# Replacements in an antibody Fv against Giardia Spb1

The target is the rRNA methyltransferase Spb1 from Giardia intestinalis, possibly a single domain of it.

Target sequence: MDFEARNKMSLSAVEKHNATLSTIQERLKNVFPDAKLIKVIDNTPPQSIGKGAHVTLQINCSDFKGLTLIRRHRLVSAVVDDLVESNRIHAISYLLSDK

Starting Fv, numbered sequentially along each chain: VH: QVQLVQSGAEMKKPGASVKVSCKASGYTFTSYAIHWVRQAPGQGLEWMGWISPSDGKTNYAQKFQDWVTMTRDTSINTAYMELRLRSDDTAVYYCARASFRSGVPVFGDWGQGTLVTVSS VL: DIQMTQSPSFLSASVGDRVTITCRASQGISFFLAWYQQKPGKAPKLLIYAAKKLARGVPSRFGGSGSGTEFTLTISSLQPEDFATYYCQQRLSYPRTFGPGTKVEIK

A model of the two together, with the target as the first chain:
């Protein structure tokens, strides 16, 4: 009984976590439709599931040409700021290319 | 149906504090940040900051950093904005929730506003 | 901080007129711009997000355009219920900042 209750809580946290990753992917595809690559890399430690996702956002998109690194980061982070504000995302790293 | 219901109007003197409440319903309170925005009489809108209801983390506009405290009580789905008042803080204070539509969140849900009048 | 400006500050127009309101950002904000309508004594209401996308339930006479630093809100045929103040808002960066507003009155 305690095992089943604990498993339900763990499954709910995993489902919310995976929904967050899917939401990020969907939003980035909508914002950068011409990107050659959009990848949401899950770096979340297993013990941190349910405490906000740790992600690396990898995007290869010509929209980044001529932009500084800080400017590229701002454009990508603005897509998901509400998820940071609601603690659905805890940490973000960026791999951004203009190719 | 999302609703944000705020506490009633307040009249205060400079140096007092006011605590405005914002009770949320119709959604999972801990899944969305609450933002606070004010509007002085006859003036435009000014963003004050946000609170994350899940863990209580806050982010304040620099102008309000030493004056505002945002809190929440997740047991009653309520956010609070407490402000140490100065004579120029007369305004309507709004809470707002970011709404997600088609990939970019904006303020789609607003409380009705709370008039706080500061008079000497 | 990204400063937002609007023009005109005030306009008077007749029912049926085409109305255009301009918003400018002090730095490029891409499409991270929203428009709000506010009637006296009421909370702001979202009209347009992502510079040009209509919010749910907003009449098709409202339209948004622009990117970067210059944006417009257009009302193609002004109706009596459109008498309000209109604000643009950037959400690229913190602090979130609003334009000073454009008050639309009916002649």
């Amino acid at each position: 009984m305690d095992f089943e209750a604990r498993n339900k809580m763990s499954l709910s946290a995993v489902e919310k976590h995976n929904a967050t990753l899917s939401t990020i992917q969907e939003r980035l595809k909508n914002v950068f439709p011409d990107a050659k690559l959009i990848k949401v890399i899950d770096n979340t430690p297993p013990q941190s599931i349910g405490k906000g996702a740790h992600v690396t956002l990898q995007i290869n998109c010509s929209d980044f040409k001529g932009l500084t690194l800080i400017r590229r980061h701002r454009l990508v982070s603005a897509v998901v700021d509400d998820l940071v504000e609601s603690n659905r995302i805890h940490a973000i790293s960026y791999l951004l290319s203009d190719k | 149906q999302v609703q944000l219901v705020q506490s009633g109007a307040e009249m205060k003197k400079p140096g007092a504090s006011v605590k405005v409440s914002c009770k949320a319903s119709g959604y999972t309170f801990t899944s969305y940040a609450i933002h606070w925005v004010r509007q002085a009489p006859g003036q435009g809108l000014e963003w004050m900051g946000w609170i994350s209801p899940s863990d209580g983390k806050t982010n304040y506009a620099q102008k309000f950093q030493d004056w505002v405290t945002m809190t929440r009580d997740t047991s009653i789905n309520t956010a609070y904005m407490e402000l140490r008042l100065r004579s120029d803080d007369t305004a309507v204070y709004y809470c707002a929730r970011a709404s997600f539509r088609s990939g970019v969140p904006v303020f789609g849900d607003w409380g009705q506003g709370t008039l706080v009048t500061v008079s000497s | 901080d990204i400063q937002m400006t609007q023009s005109p500050s005030f306009l008077s127009a007749s029912v049926g007129d085409r109305v255009t309101i301009t918003c400018r950002a002090s730095q490029g904000i891409s499409f991270f711009l929203a428009w709000y309508q506010q009637k006296p004594g009421k909370a702001p209401k979202l009209l347009i997000y992502a510079a040009k996308k209509l919010a749910r339930g907003v009449p098709s006479r409202f339209g948004g355009s622009g990117s970067g630093t210059e944006f417009t809100l257009t009302i193609s045929s002004l109706q009596p219920e459109d008498f309000a103040t209109y604000y643009c808002q950037q959400r690229l960066s913190y602090p979130r900042t609003f334009g000073p507003g454009t008050k639309v009155e009916i002649k």

All structures and binding outcomes here are computed, not measured.

## Step 1: heavy P105N + light F32W

The thing to know about heavy P105N + light F32W is that it weakens the predicted interaction. Heavy Asn105 keeps the proline's contact with target Asp82 and adds a hydrogen bond to target Glu85. Light Trp32 covers target Ala78 and Val79, as the phenylalanine does. These contacts don't explain the loss, though CDR-H3 may miss the proline's rigidity, or the larger ring may fit less comfortably.

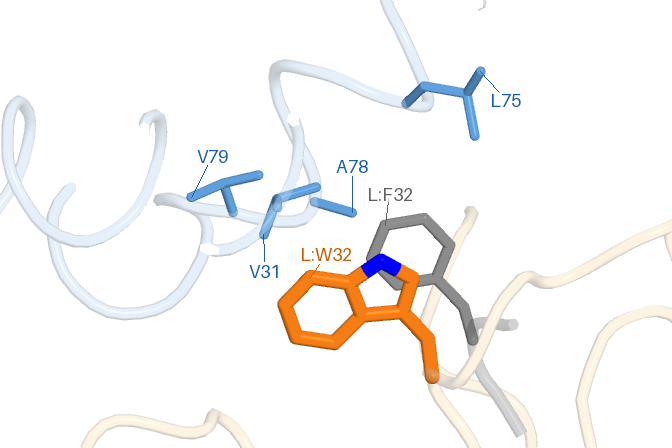
Light F32W near target Val31, Leu75, Ala78 and Val79, with the old side chain gray, the new one orange and target residues blue. Dashes in these pictures mark polar contacts in a single prediction; the text follows the consensus of the predictions, so the two can differ.

## Step 2: heavy A98L + light F32E

With heavy A98L + light F32E in place, the binder is predicted to fall far short of the parent sequence, still the starting Fv. No reliable pose emerges, so the reasons are inferred. Light Glu32 would put a charge against nonpolar target Ala78 and Val79, while heavy Leu98 adds bulk where alanine only grazes target Asp82.

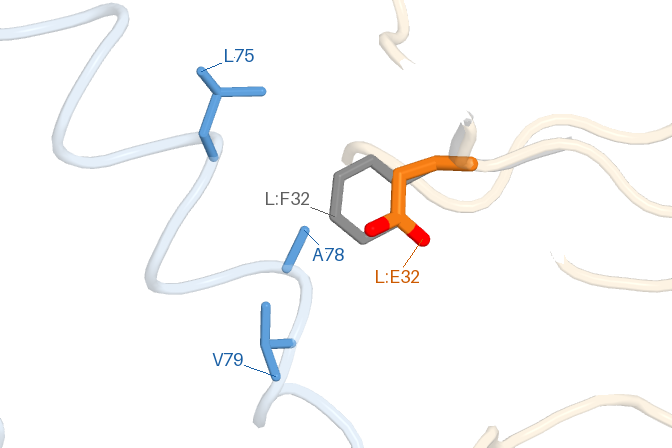
Light F32E overlaid on the parent pose, beside target Leu75, Ala78 and Val79.

## Step 3: heavy H35Y + heavy P105K

Heavy H35Y + heavy P105K is a probable impairment, and a large one, with no convincing modelled complex. Heavy His35 hydrogen-bonds to target Glu85, and tyrosine may be too long to preserve that geometry. Heavy Lys105 could in principle pair with target Asp82, but it trades a compact ring for a flexible chain.

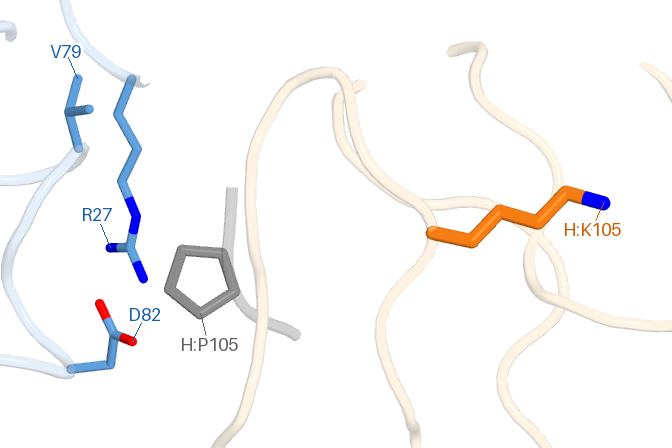
Heavy P105K overlaid on the parent pose, beside target Arg27, Val79 and Asp82.

## Step 4: heavy A33T + light R91K

If heavy A33T + light R91K is tested, it is expected to come out far behind the parent sequence. The variant cannot be placed with confidence. Heavy Ala33 lies against target Glu85, where a branched threonine may crowd. Light Arg91 only brushes target Ala78 and Asp81 here, so its contacts give little reason for lysine to hurt.

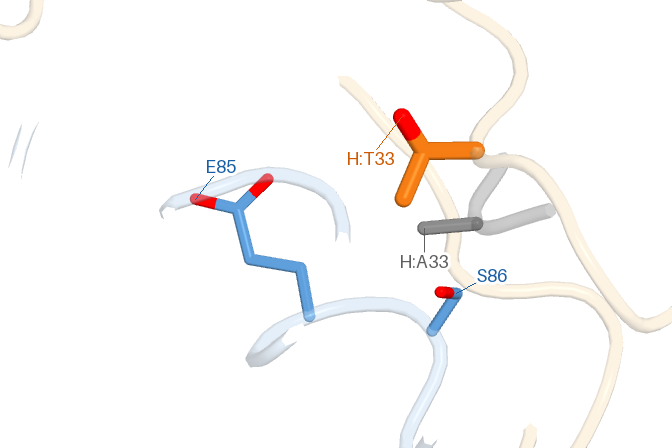
Heavy A33T beside target Glu85 and Ser86.

## Step 5: heavy D55S + light R96F

If you make heavy D55S + light R96F, predicted binding drops steeply, and the pose becomes uncertain. Light Arg96, in CDR-L3, forms salt bridges with target Asp81 and Glu85, and phenylalanine can replace neither. That seems the likelier cause, although shortening heavy Asp55 may also cost its contact with target Asn87.

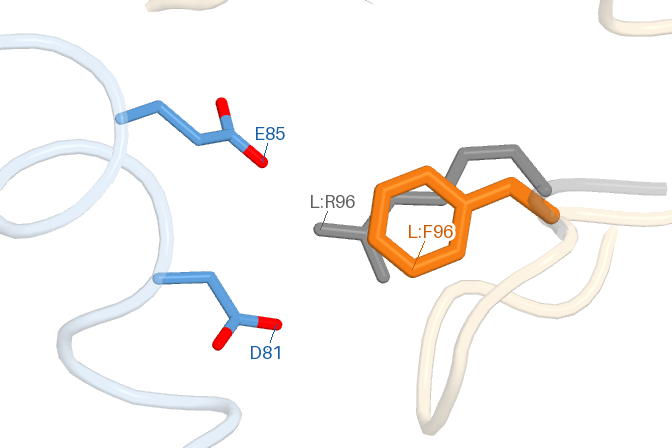
Light R96F beside target Asp81 and Glu85.

## Step 6: heavy F100P + light R91Y

The point about heavy F100P + light R91Y is that it greatly weakens the computed interaction, leaving no dependable pose. Heavy Phe100 rests on target Arg27, a natural partner for an aromatic face. Proline removes that face and constrains CDR-H3, while light Tyr91 takes away a positive charge near target Asp81.

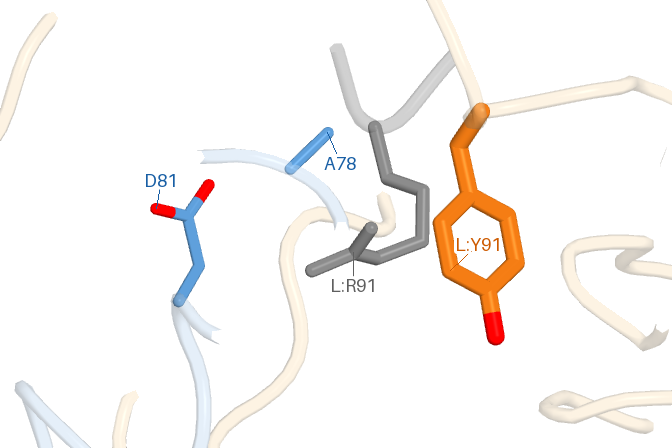
Light R91Y beside target Ala78 and Asp81.

## Step 7: heavy F100I + light R91M

With heavy F100I + light R91M in place, the modelled binder underperforms the parent sequence by a wide margin and finds no settled orientation. Heavy Ile100 stays hydrophobic but offers target Arg27 no ring. Light Met91 keeps much of arginine's length without its charge. Either loss could be responsible.

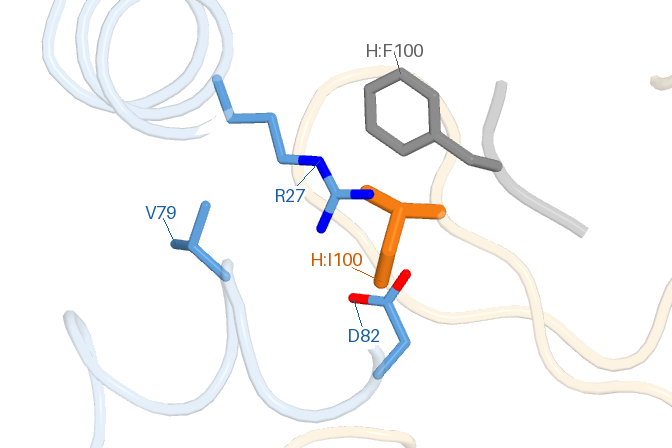
Heavy F100I overlaid on the parent pose, beside target Arg27, Val79 and Asp82.

## Step 8: heavy S52V + light R96P

For heavy S52V + light R96P, the prediction is severe impairment, without a trustworthy structure. The hydroxyl of heavy Ser52, in CDR-H2, bonds to the backbone of target Glu85, which valine's side chain cannot do. Light Pro96 cannot bridge target Asp81 and Glu85, so both replacements take a partner from the same glutamate.

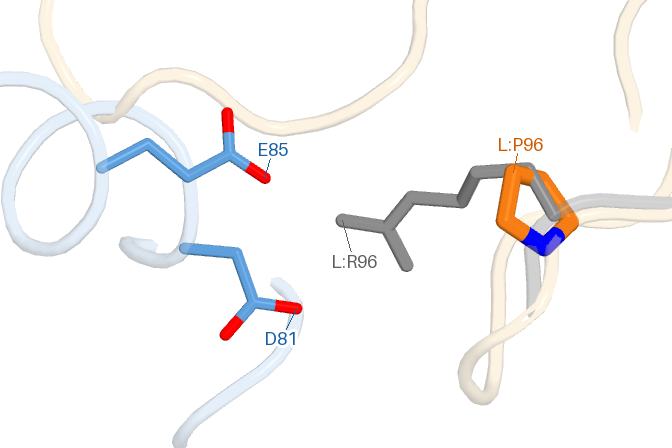
Light R96P overlaid on the parent pose, beside target Asp81 and Glu85.

## Step 9: heavy S31D + light S93D

If heavy S31D + light S93D is tested, it is expected to come out ahead of the parent sequence. In CDR-H1, heavy Ser31's backbone hydrogen bond to target Ser86 gives way to a salt bridge from Asp31 to target Lys16. Light Ser93 hardly reaches target Arg74, whereas Asp93 lies against it and forms a salt bridge. Light Tyr94 also gains contact with target Asp81.

Both aspartates meet a positive charge, which plausibly explains the gain, though their contributions cannot be separated. This variant becomes the parent sequence.

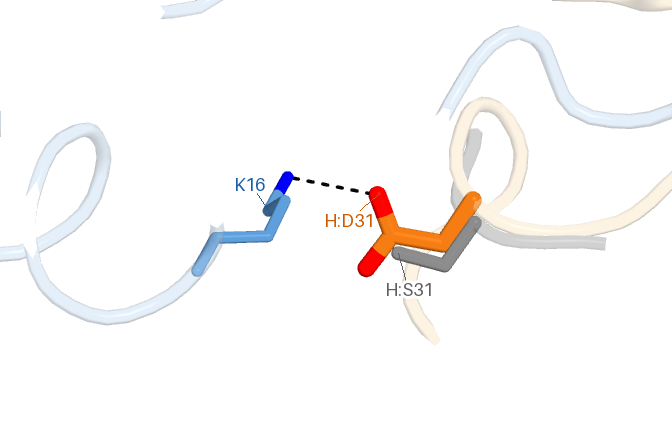
Heavy S31D beside target Lys16.

## Step 10: heavy R101Y + heavy G103P

If you make heavy R101Y + heavy G103P, predicted binding goes up. Direct contacts explain little, since neither residue at heavy 101 touches the target steadily. Heavy Gly103 skims target Arg27, Val31 and Val79, and Pro103 just as lightly skims target Asn30, Val31 and Val79.

Elsewhere, heavy Ser54 gains a hydrogen bond to the backbone of target Ser86, and heavy Asp55 bonds to and settles against target Asn87. Light Leu92 loses its backbone hydrogen bond to target Arg74. Proline may stiffen CDR-H3 in a useful shape, or removing the arginine's charge may help. Both replacements join the parent sequence.

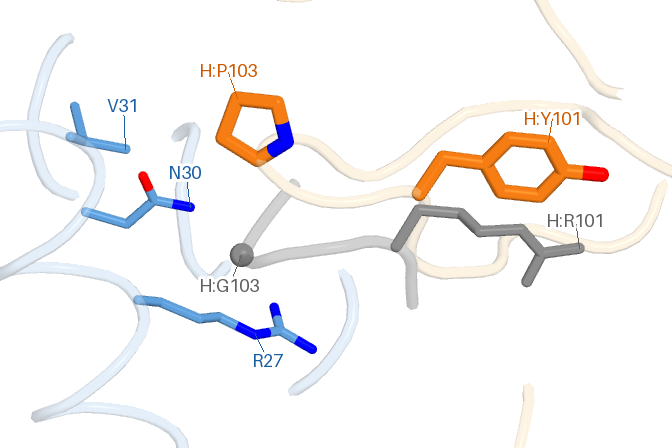
Heavy G103P and heavy R101Y, with target Arg27, Asn30 and Val31.

## Step 11: heavy P103G + light R91G

What matters about heavy P103G + light R91G is that it sharply weakens the predicted interaction. In the current parent sequence, light Arg91 forms a salt bridge with target Asp81 and a hydrogen bond to the backbone of target Ala78. Glycine makes neither. Heavy Gly103, like the proline, stays marginal to the interface.

Light Phe32 picks up target Leu75, but heavy Pro105 leaves target Asp82 and light Arg96 loses its bridge to target Glu85. The missing arginine probably matters, though a looser CDR-H3 may contribute.

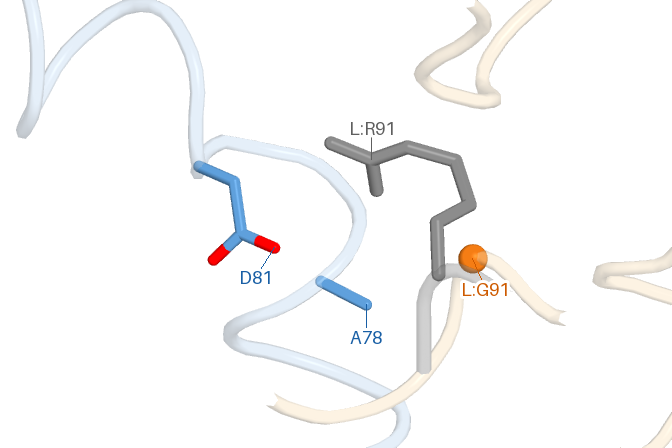
Light R91G beside target Ala78 and Asp81.

## Step 12: heavy S52L + light D93W

With heavy S52L + light D93W in place, the binder is predicted to do far worse than the parent sequence, and its placement is unresolved. Heavy Leu52 has no hydroxyl for the backbone of target Glu85, and light Trp93 has no charge for target Arg74. Both add bulk where small polar groups seem to fit.

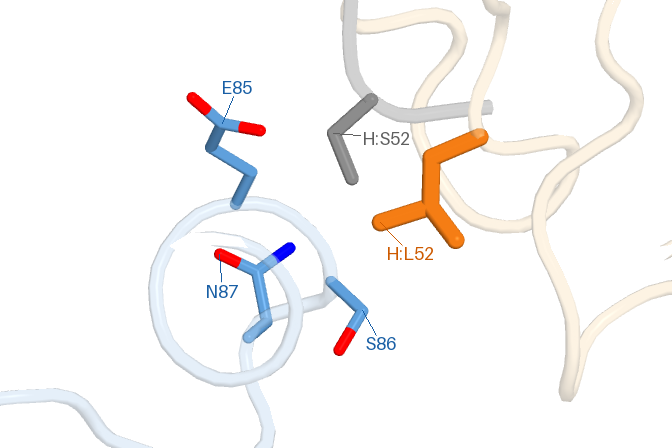
Heavy S52L beside target Glu85, Ser86 and Asn87.

## Step 13: heavy Y32F + light Y94R

Heavy Y32F + light Y94R computes as a major impairment. Heavy 32 only grazes target Ser86 with either ring, while light Arg94 turns tyrosine's hydrogen bond with target Glu85 into a salt bridge. Heavy Pro103 gains packing with target Asn30, as does light Phe32 with target Leu75.

However, heavy Ser54 loses its bond to target Ser86, and heavy Asp55 and Phe100 lose their packing against target Asn87 and Arg27, respectively. Another arginine beside light Arg96 may shift the Fv at the heavy chain's expense.

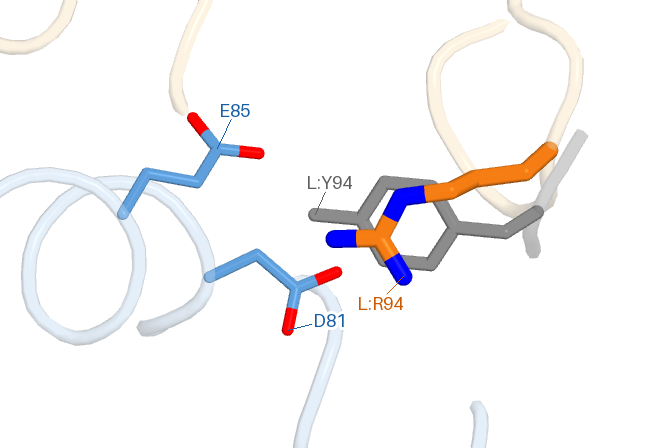
Light Y94R beside target Asp81 and Glu85.

## Step 14: heavy P105M + light R96Y

If heavy P105M + light R96Y is tested, it is expected to trail the parent sequence by a long way. Heavy Met105 keeps the contact with target Asp82. Light Tyr96 still reaches target Asp81 and Glu85, but through hydrogen bonds instead of salt bridges. Heavy Phe100 gains target Asp82, and light Phe32 loses target Val79. A neutral donor probably compensates these acids poorly, though losing the proline may also hurt.

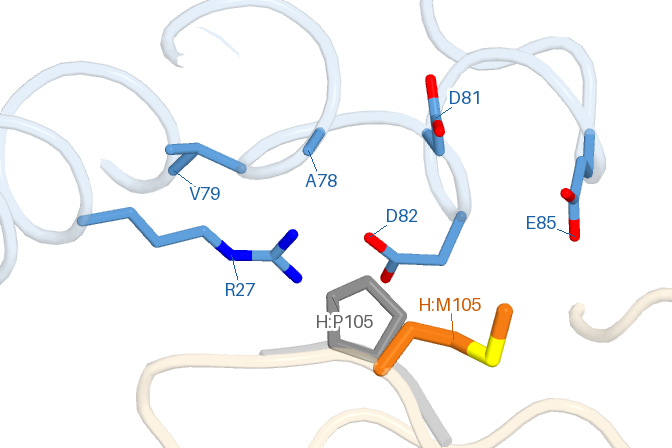
Heavy P105M with nearby target residues, including Arg27, Asp81, Asp82 and Glu85.

## Step 15: heavy S52D + light R91H

If you make heavy S52D + light R91H, predicted binding falls a long way, and no clear pose remains. Heavy Asp52 would put a negative charge beside target Glu85, where serine bonds to the backbone. Light His91, shorter than arginine and mostly neutral, is unlikely to keep the bridge to target Asp81.

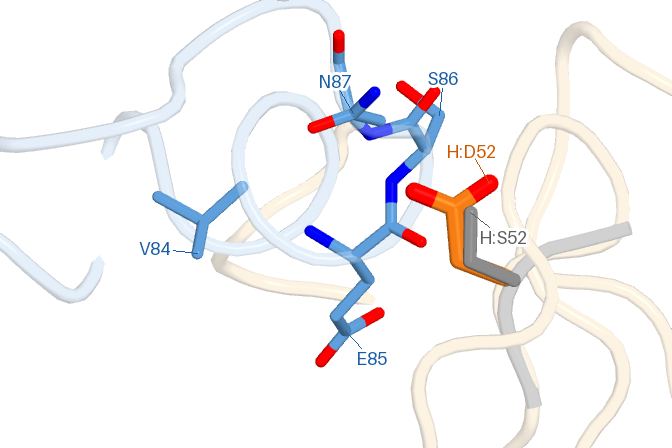
Heavy S52D overlaid on the parent pose, beside target Val84, Glu85, Ser86 and Asn87.

## What this target wants

The best design carries heavy S31D + heavy R101Y + heavy G103P + light S93D, from steps 9 and 10. It is predicted to bind far better than the starting Fv, with a confidently modelled interface.

Final sequence: VH: QVQLVQSGAEMKKPGASVKVSCKASGYTFTDYAIHWVRQAPGQGLEWMGWISPSDGKTNYAQKFQDWVTMTRDTSINTAYMELRLRSDDTAVYYCARASFYSPVPVFGDWGQGTLVTVSS VL: DIQMTQSPSFLSASVGDRVTITCRASQGISFFLAWYQQKPGKAPKLLIYAAKKLARGVPSRFGGSGSGTEFTLTISSLQPEDFATYYCQQRLDYPRTFGPGTKVEIK

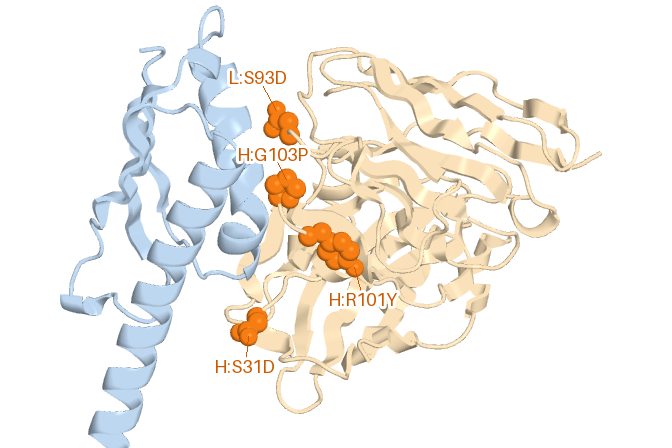
The final complex, with the target pale blue, the binder pale orange and side chains that differ from the start as orange spheres.

The predictions favor a binder built around the target helix bearing Asp81 and Glu85. Light Arg91 and Arg96 supply positive charge, while heavy His35, heavy Ser52 and light Tyr94 hydrogen-bond to target Glu85, and heavy Ala33 and Trp50 enclose it. Alongside, light Phe32 covers target Ala78 and Val79, heavy Phe100 meets target Arg27, and heavy Pro105 sits against target Asp82. Farther out, they favor aspartates at heavy 31 and light 93, facing target Lys16 and Arg74, and the pairing of heavy Tyr101 with Pro103.

They disfavor variants that replace either of those light-chain arginines, add another at light 94, enlarge heavy Ser52, or give up light Phe32, heavy Phe100 or heavy Pro105. Because every replacement comes paired with another, each single-position preference remains an inference.